# Antibody recognition of a bacterial anti-sigma factor antagonist

The target is a bacterial anti-sigma factor antagonist.

Target sequence: MAVFQYSSTKHGGVTVIHIGGSLDAETSPKFDSKIKGEIDKGARKIVCNMAHLDYIASAGLGVLIAANDILSKQGGEIRLSAMNEKIKKIFKLLGFIRLFKLFESDQKAIDSFKGL

Starting antibody Fv, with heavy chain (HC) and light chain (LC) each numbered sequentially: VH: QVQLTESGPGLVAPSQSLSITCTVSGFSHTFLFIHWVRQPPGKGLEWLVVILSKDVALYNSALKSRLSISKDNSKSQVFLKMNSLQTDDTAMYYCARIYFGDYWGQGTTLTVSS VL: DIELTQSPATLSVTPGDSVSLSCRASQSVRKELHWYQQKSHESPRLLIKYTNRLESGIPSRFSGSGSGTDFTLSINSVETEDFGMYFCQQDLFIMPTFGGGTKLEIK

Modelled complex:
């Protein structure tokens, strides 16, 4: 039985979020509240590490898309890191690669914000 | 509050194209995940398309070759175009935000007839 | 493509009866199954989301159960306002599909 885990750290001007477990209708409200809280506190460049994410459904995808839309209006963006092959195939099949930039690691995602 | 309103031509001849508009009022973030769903008279609901962002949409595979969707954020409008209309495209056409808050328009009727 | 099959197609009842409507998915949708009511000449109205979560403003006589491939909408003591069409809908990965509907009609 998977539950949702969330943590965040700052690396210079970049907020790195780690999510794990399952993102579905029951867990996505907590994710929504947490990530919007980061934005309210001034986060603009966000890396979302998905290494421990076992499952994501429409509710979780919607939180990511909505948060990214908010950030884009504020000059920010969400970039994804460490997505496992199962989740990556789902994102690729659904065309979500066009919505988010994917990176192999947190460091590569953090570095990608340099020059912005 | 959030309100979705469809507008369209009503009556169209076979082989022509449909162009219908969904106007969104309320919060701009409700503009995300706008779906088009149709319902032939006396039949069930058939999902057509969702627009996720300006450049990203997901289509019903059976209808994909005839459909396109776009949006204009400055006008809070989503546009559906369907080509090569036939009489069995006659239906009520709804725009909806199914997932976040479940908002449906009143629908607009399309009749495809000579 | 995930197909949803609803049964029965029509259910004729008297107000006060309790009823159950079935929805079966061609593959697991986990708990991502929703129920809509549609009355004549109206837009669909969400009753239950995520299998068993009752929407705000929906009477408690409505309930939902199931998981995976088999789902049930139950109406305890049908009222006259409940007659109409009922659709199940899944949206496991954004792209929804709908069941064919069950018509609940007065006997």
């Amino acid at each position: 039985m998977a539950v949702f885990q969330y943590s965040s750290t700052k690396h210079g001007g970049v907020t790195v979020i780690h999510i794990g477990g399952s993102l579905d209708a029951e867990t996505s409200p907590k994710f929504d509240s947490k990530i919007k809280g980061e934005i309210d506190k001034g986060a603009r460049k966000i890396v979302c590490n998905m290494a421990h994410l076992d499952y994501i459904a429409s509710a979780g995808l919607g939180v990511l898309i909505a948060a990214n839309d908010i950030l884009s209006k504020q000059g920010g963006e969400i970039r994804l890191s460490a997505m496992n092959e199962k989740i990556k195939k789902i994102f690729k099949l659904l065309g979500f690669i066009r919505l988010f930039k994917l990176f192999e690691s947190d460091q590569k995602a953090i570095d990608s914000f340099k020059g912005l | 509050q959030v309100q979705l309103t469809e507008s369209g031509p009503g009556l169209v001849a076979p082989s022509q194209s449909l162009s219908i508009t969904c106007t969104v009022s309320g919060f701009s973030h409700t503009f995300l995940f706008i779906h088009w769903v149709r319902q032939p008279p006396g039949k069930g609901l058939e999902w057509l398309v969702v627009i996720l962002s300006k450049d990203v949409a997901l289509y019903n595979s059976a209808l994909k070759s005839r459909l396109s969707i776009s949006k204009d954020n400055s006008k809070s409008q989503v546009f559906l175009k369907m080509n090569s209309l036939q009489t069995d495209d006659t239906a009520m056409y709804y725009c909806a935000r199914i997932y976040f808050g479940d908002y449906w328009g009143q629908g607009t009727t399309l009749t495809v007839s000579s | 493509d995930i197909e949803l099959t609803q049964s029965p197609a029509t259910l004729s009842v008297t107000p006060g009866d309790s009823v159950s409507l079935s929805c079966r998915a061609s593959q697991s949708v986990r708990k991502e199954l929703h129920w809509y009511q549609q009355k004549s000449h109206e837009s669909p109205r969400l009753l239950i989301k995520y299998t068993n979560r009752l929407e705000s403003g929906i009477p408690s006589r409505f309930s939902g159960s199931g998981s995976g491939t088999d789902f049930t909408l139950s109406i305890n003591s049908v009222e006259t306002e409940d007659f109409g069409m009922y659709f199940c809908q899944q949206d496991l990965f954004i792209m929804p599909t709908f069941g064919g509907g069950t018509k609940l009609e007065i006997k």

All structures and binding effects described here are computational predictions rather than experimental measurements.

## Round 1

HC F33W and L52D are combined with LC R53K. In the starting design, the first baseline, HC F33 rests against target G62 and I65, HC L52 against F96, and LC R53 grazes A25 and E26.

Predicted affinity decreases sharply, and the mutations are dropped. No reliable binding pose emerges. A bulkier ring and a charge facing a hydrophobic surface are both plausible causes.

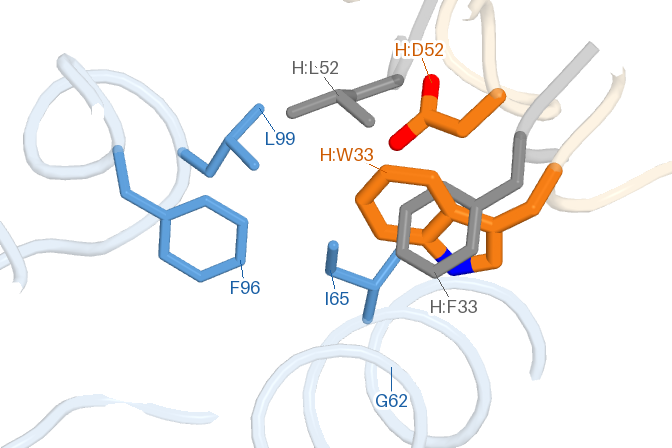
HC F33W and L52D near G62, I65, F96 and L99, with old side chains gray, new ones orange and target residues blue. The close-ups each come from a single predicted structure, whose polar contacts are dashed; the text goes by what most predictions agree on, which may be fewer bonds.

## Round 2

LC R30H changes a residue lying against target Y55, and LC F93L one touching I90 and L94.

Predicted affinity increases, and both join the baseline. The new residues keep the same partners, so the contacts leave the gain unexplained; the smaller side chains may simply fit more comfortably.

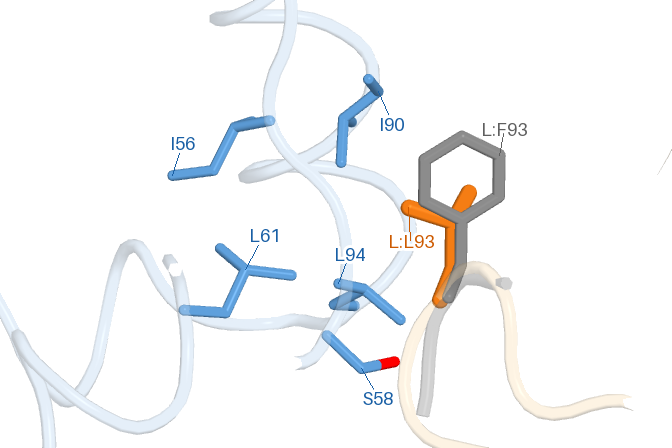
LC F93L with target I56, S58, L61, I90 and L94.

## Round 3

This round makes HC T30S, V56F and Y99F. HC T30 has no persistent contact, HC V56 touches target L99, and HC Y99 touches S58.

The trio increases predicted affinity and is carried forward. HC S30 hydrogen-bonds to target D69, HC F56 spreads across G95, F96, R98 and L99, and HC F99 only brushes S58. Broader coverage of a largely nonpolar patch and the new hydrogen bond could both contribute.

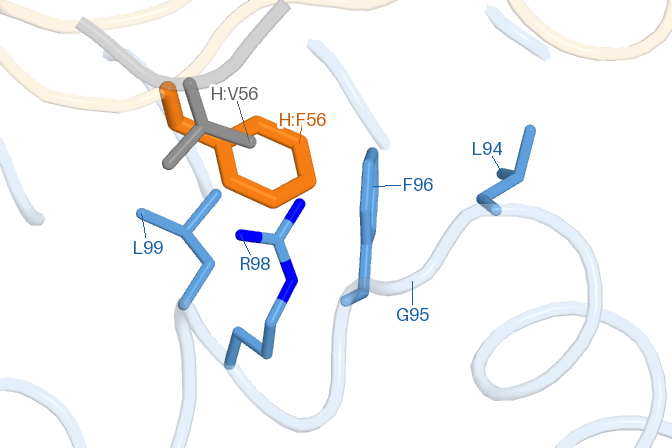
HC V56F beside target G95, F96, R98 and L99.

## Round 4

HC L58F accompanies LC R53N and L92V. HC L58 touches target L94, LC R53 touches A25, and the LC L92 backbone hydrogen-bonds to S58.

Predicted affinity decreases, so the baseline stands. HC F58 adds target F96 and LC V92 retains the backbone bonds, but LC N53 loses A25. LC E32 also sits close to target D24, where repulsion between the acids may outweigh the added packing.

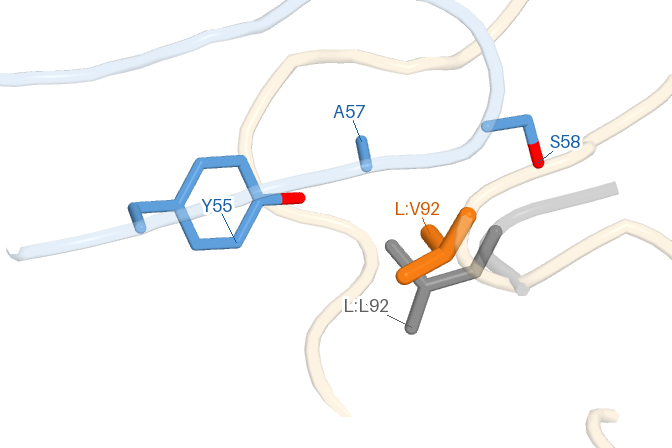
LC L92V near target Y55, A57 and S58.

## Round 5

The mutations are HC F31L, at a position without lasting contact, and LC L92T and I94F. Both LC residues bond to target S58 through their backbones, and LC I94 also lies against S58 and L61.

Predicted affinity is essentially unchanged, and none is kept. The backbone bonds survive, HC L31 remains unengaged, and LC F94 additionally reaches target G62, I65 and F96. Wider contact does not necessarily improve a prediction.

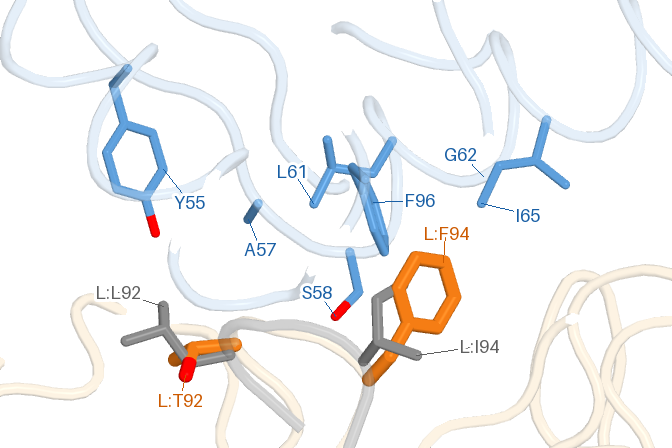
LC I94F and L92T with target A57, S58, L61, G62, I65 and F96.

## Round 6

HC F100Y adds a hydroxyl to a ring that skims target G62. It is paired with LC I94F, at the contact with S58 and L61.

Again predicted affinity holds level, leaving the baseline in place. HC Y100 lightly touches target D32, G62, V63 and A66 without hydrogen bonding, while LC F94 adds I65 and F96. The renewed proximity of LC E32 to target D24 may offset any benefit.

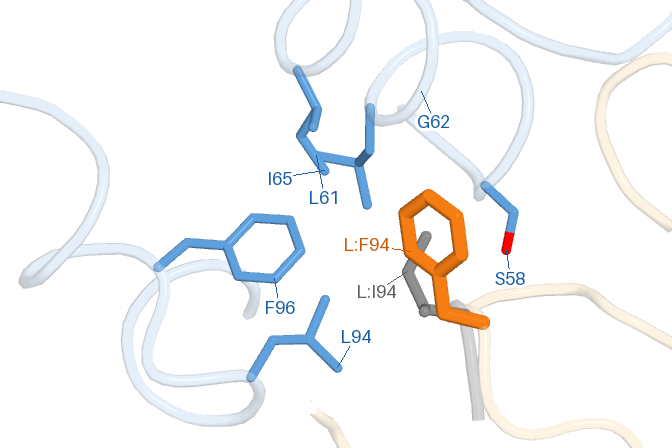
LC I94F among target S58, L61, I65 and F96.

## Round 7

LC H30Y, Y50F and L92V alter residues that respectively touch target Y55, touch A25 and make backbone bonds to S58.

The result is a decrease in predicted affinity, and the set is discarded. All these contacts persist, offering no explanation. LC L92V is shared with round 4, which makes it a suspect, although it is never tested alone.

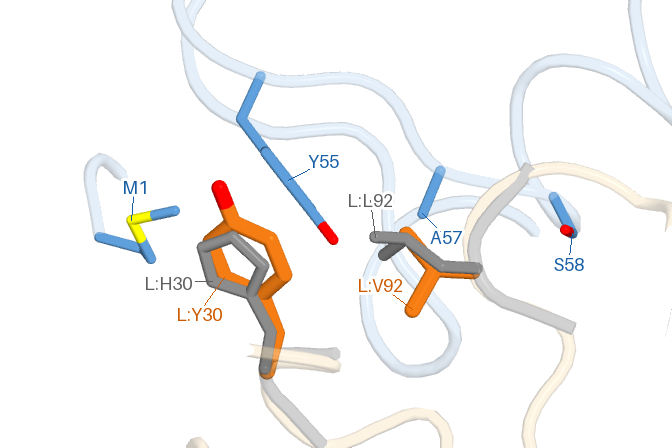
LC L92V and H30Y near target Y55, A57 and S58.

## Round 8

HC L32K and F56W come with LC I94Y. HC L32 lies against target I65, A66 and D69, HC F56 covers G95, F96, R98 and L99, and LC I94 meets S58 and L61.

Predicted affinity decreases steeply; the baseline is retained. HC K32 trades its packing for a salt bridge to target D69. HC W56 bonds to the L94 backbone but loses F96 and L99, while LC Y94 bonds to the S58 and G62 backbones. Polar groups must shed water to make such bonds, which probably repay the lost hydrophobic contact poorly.

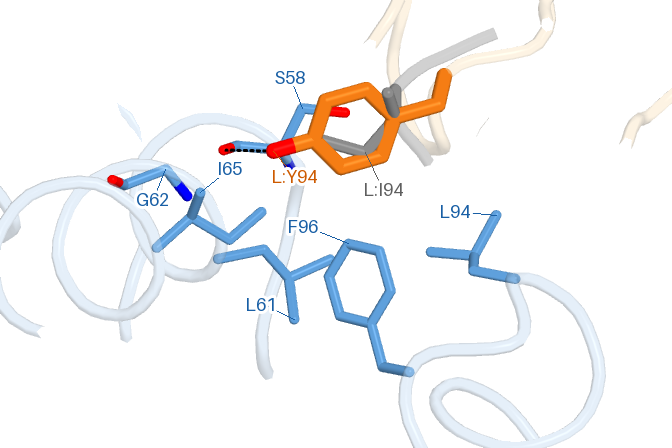
LC I94Y with target S58, L61, G62 and F96.

## Round 9

HC I98F and F100Y are combined with LC I94F and M95L. HC I98 makes no stable contact, HC F100 grazes target G62, LC I94 touches S58 and L61, and LC M95 grazes L94.

Predicted affinity increases, and all four enter the baseline. HC Y100 now hydrogen-bonds to target D32 and K36, LC F94 extends to G62, and LC L95 settles against L94. HC F98 stays out of contact. Since the other two mutations were neutral together in round 6, HC I98F, LC M95L or both appear to matter, perhaps by positioning the loops.

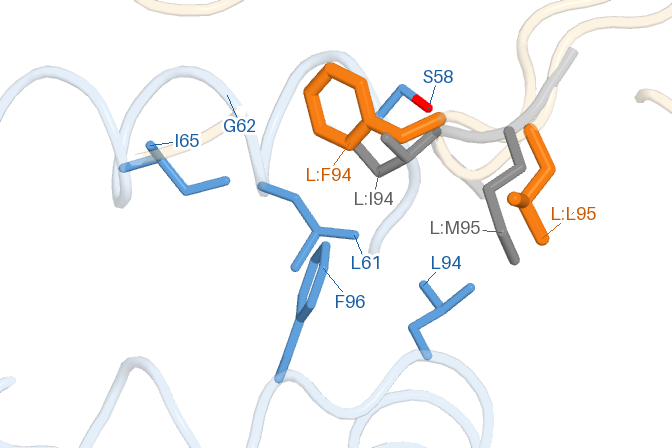
LC I94F and M95L beside target S58, L61, G62 and L94.

## Round 10

Next come HC L32R and F33I with LC L93M. HC L32 touches target D69, HC F33 covers G62, I65 and A66, and LC L93 contacts L94 and bonds to S58 through its backbone.

A large decrease in predicted affinity rules out the combination. HC R32 forms a salt bridge with target D69 and LC M93 adds A57, L61 and F96, but HC I33 keeps only I65, and LC F94 loses G62. Uncovering G62 may be costly: glycine leaves an open helix surface that suits a flat ring.

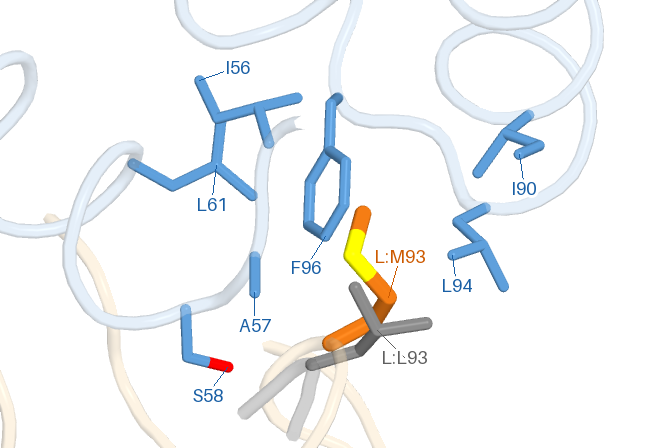
LC L93M among target A57, S58, L61, L94 and F96.

## Round 11

HC H29R replaces a residue in glancing contact with target K73, and HC A57G one with no regular partner.

Predicted affinity hardly moves, and neither is adopted. HC R29 makes a backbone hydrogen bond to target K73, while HC G57 stays unengaged. Both positions seem peripheral.

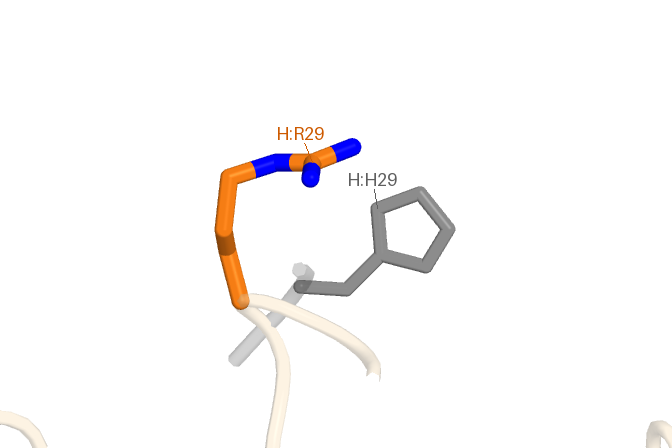
HC H29R, with no target residue near enough to be drawn.

## Round 12

HC L58F joins LC D91I and F94V. HC L58 touches target F96, LC D91 makes a backbone bond to S58, and LC F94 lies across S58, L61 and G62.

Predicted affinity decreases greatly, so the baseline stays. LC I91 preserves the backbone bond, but HC F58 and LC V94 now touch only target L94. HC F33 loses A66, HC F99 loses G62, and HC Y100 loses its bond to D32. Shrinking the central LC ring may loosen the surrounding interface.

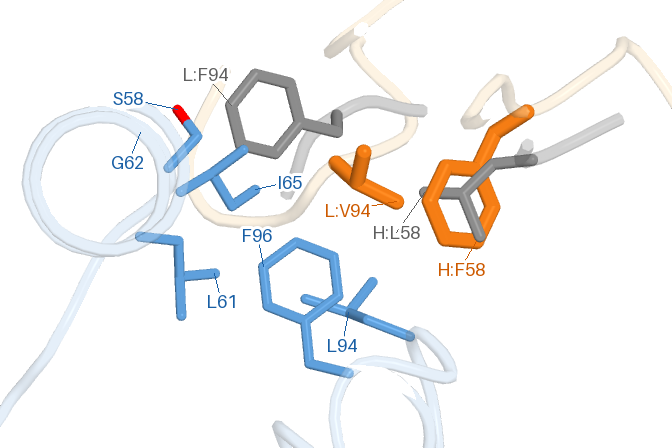
LC F94V and HC L58F with target S58, L61, G62, L94 and F96.

## Round 13

HC F56V is tested with LC K31Y and F94L. HC F56 covers target G95, F96, R98 and L99, LC K31 forms a salt bridge with E26, and LC F94 spans S58, L61 and G62.

These mutations decrease predicted affinity and are set aside. HC V56 keeps only target R98 and L99, LC Y31 loses the salt bridge, and LC L94 exchanges G62 for F96. Any of these losses could be responsible.

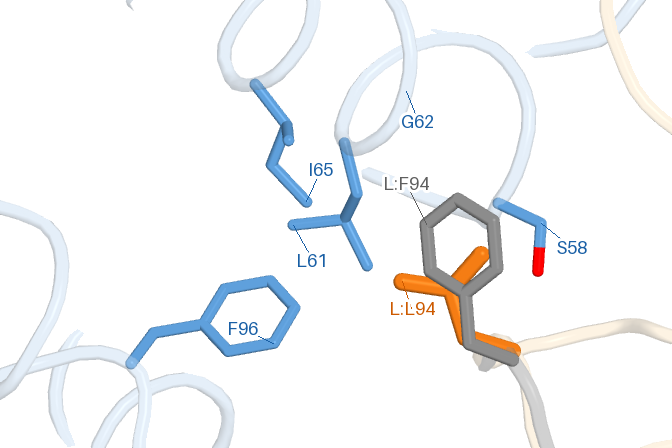
LC F94L near target S58, L61, G62 and F96.

## Round 14

HC F31L and LC P96Y change residues with no sustained target contact, while LC L92T changes one whose backbone bonds to target S58.

Predicted affinity increases, making this the new baseline. HC L31 and LC Y96 remain out of contact, and LC T92 only brushes target S58. Elsewhere, LC D91 replaces its backbone bond to S58 with a side-chain bond, LC L93 reaches I56, and HC S30 bonds to K73. The effect looks indirect. Removing proline may reshape the loop, but round 5, which tested the other two mutations, had a different background and cannot isolate it.

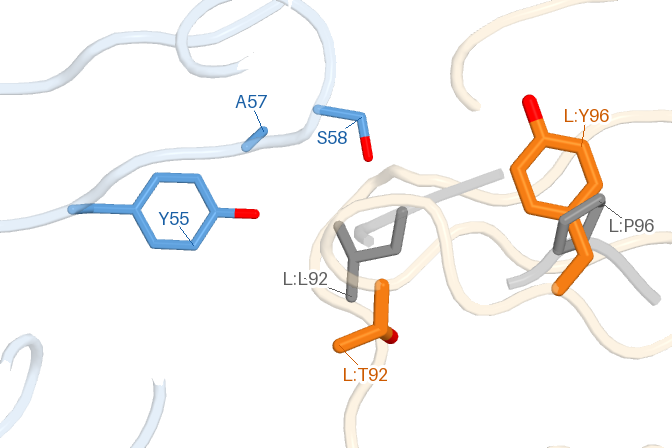
LC L92T and P96Y near target Y55, A57 and S58.

## Round 15

HC F99Y and LC F94I restore starting residues. HC F99 contacts target A59, G62 and V63, and LC F94 contacts S58, L61 and G62.

Predicted affinity decreases sharply, and both phenylalanines stay. HC Y99 touches target G62 and A66, leaving A59 and V63, while LC I94 no longer reaches G62. Although phenylalanine at LC 94 was initially in neutral combinations, the present interface may depend on it; the added HC hydroxyl may also suit its nonpolar surroundings poorly.

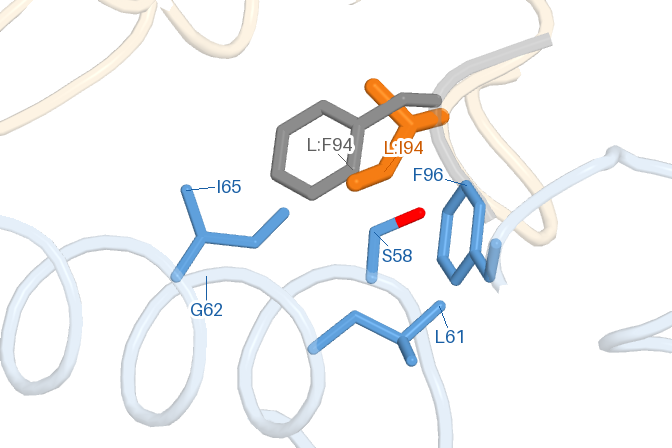
LC F94I with target S58, L61 and G62.

## Round 16

HC F33T and S53V accompany LC H30L. HC F33 covers target G62, I65 and A66, HC S53 skims L99, and LC H30 rests against Y55.

With predicted affinity decreasing, the baseline is kept. HC T33 loses steady contact, HC V53 merely brushes target I65 and L99, and LC L30 retains Y55. Losing the HC ring is the likeliest cause, consistent with round 10.

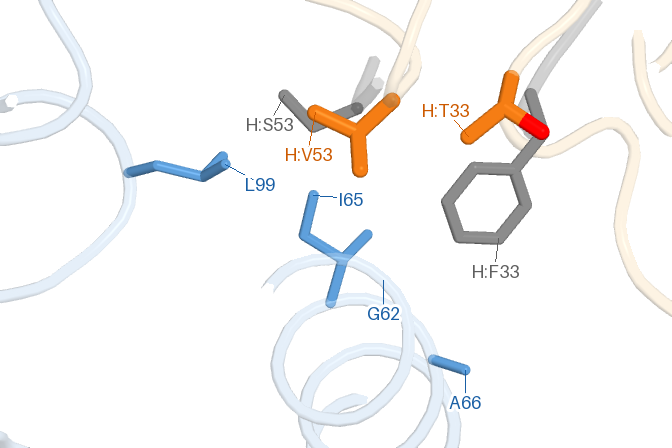
HC F33T and S53V near target G62, I65, A66 and L99.

## Round 17

LC T92S and L93Q change neighboring residues. LC T92 grazes target S58, while LC L93 nestles among I56, A57, L61, L94 and F96 and makes a backbone bond to S58.

Predicted affinity decreases, and the pair is rejected. LC S92 gains a backbone bond to target Y55, but LC Q93 only skims S58 and L94, and LC E32 approaches D24. A polar amide is probably ill suited to this hydrophobic pocket.

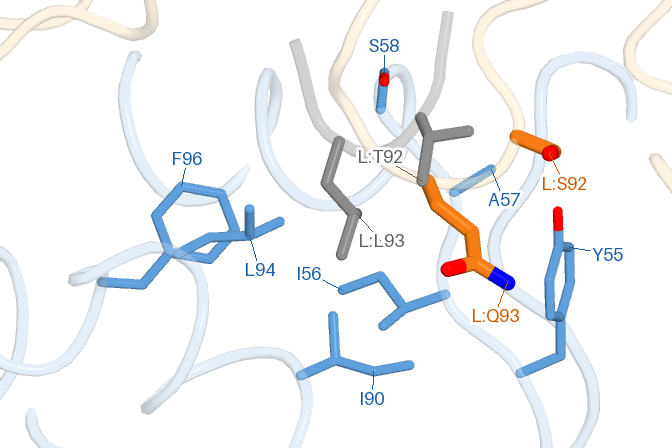
LC L93Q and T92S with target Y55, I56, A57, S58, L94 and F96.

## The resulting design

The best design is the round 14 baseline, with a confidently modelled interface and a large increase in predicted affinity over the start. It carries HC T30S, F31L, V56F, I98F, Y99F and F100Y, and LC R30H, L92T, F93L, I94F, M95L and P96Y.

Its sequence: VH: QVQLTESGPGLVAPSQSLSITCTVSGFSHSLLFIHWVRQPPGKGLEWLVVILSKDFALYNSALKSRLSISKDNSKSQVFLKMNSLQTDDTAMYYCARFFYGDYWGQGTTLTVSS VL: DIELTQSPATLSVTPGDSVSLSCRASQSVHKELHWYQQKSHESPRLLIKYTNRLESGIPSRFSGSGSGTDFTLSINSVETEDFGMYFCQQDTLFLYTFGGGTKLEIK

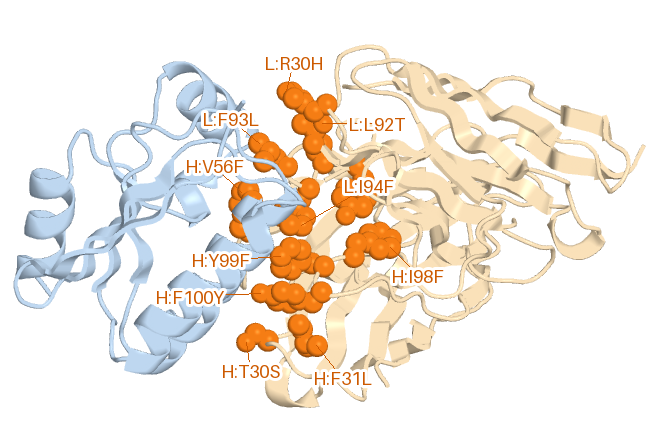
The final complex, with the target pale blue, the binder pale orange and side chains that differ from the start as orange spheres.

## What the predictions favor

The predictions favor phenylalanines at HC 33, HC 99 and LC 94, covering the target helix from S58 to A66 around G62. They also favor leucine at LC 93, in the pocket formed by target I56, L61, L94 and F96, and phenylalanine at HC 56, across G95, F96, R98 and L99.

Polar contacts complement this core: HC Y100 with target D32 and K36, HC S30 with D69 and K73, and LC D91 and the backbones of LC 93 and 94 with S58. Histidine at LC 30 suits target Y55.

Changes to avoid include replacing the core rings, introducing positive charge at HC 32, placing glutamine at LC 93, and bringing LC E32 close to target D24. HC L58F and LC L92V also appear only in designs with lower predicted affinity. Because every round combines mutations, these preferences are inferences about residues working together.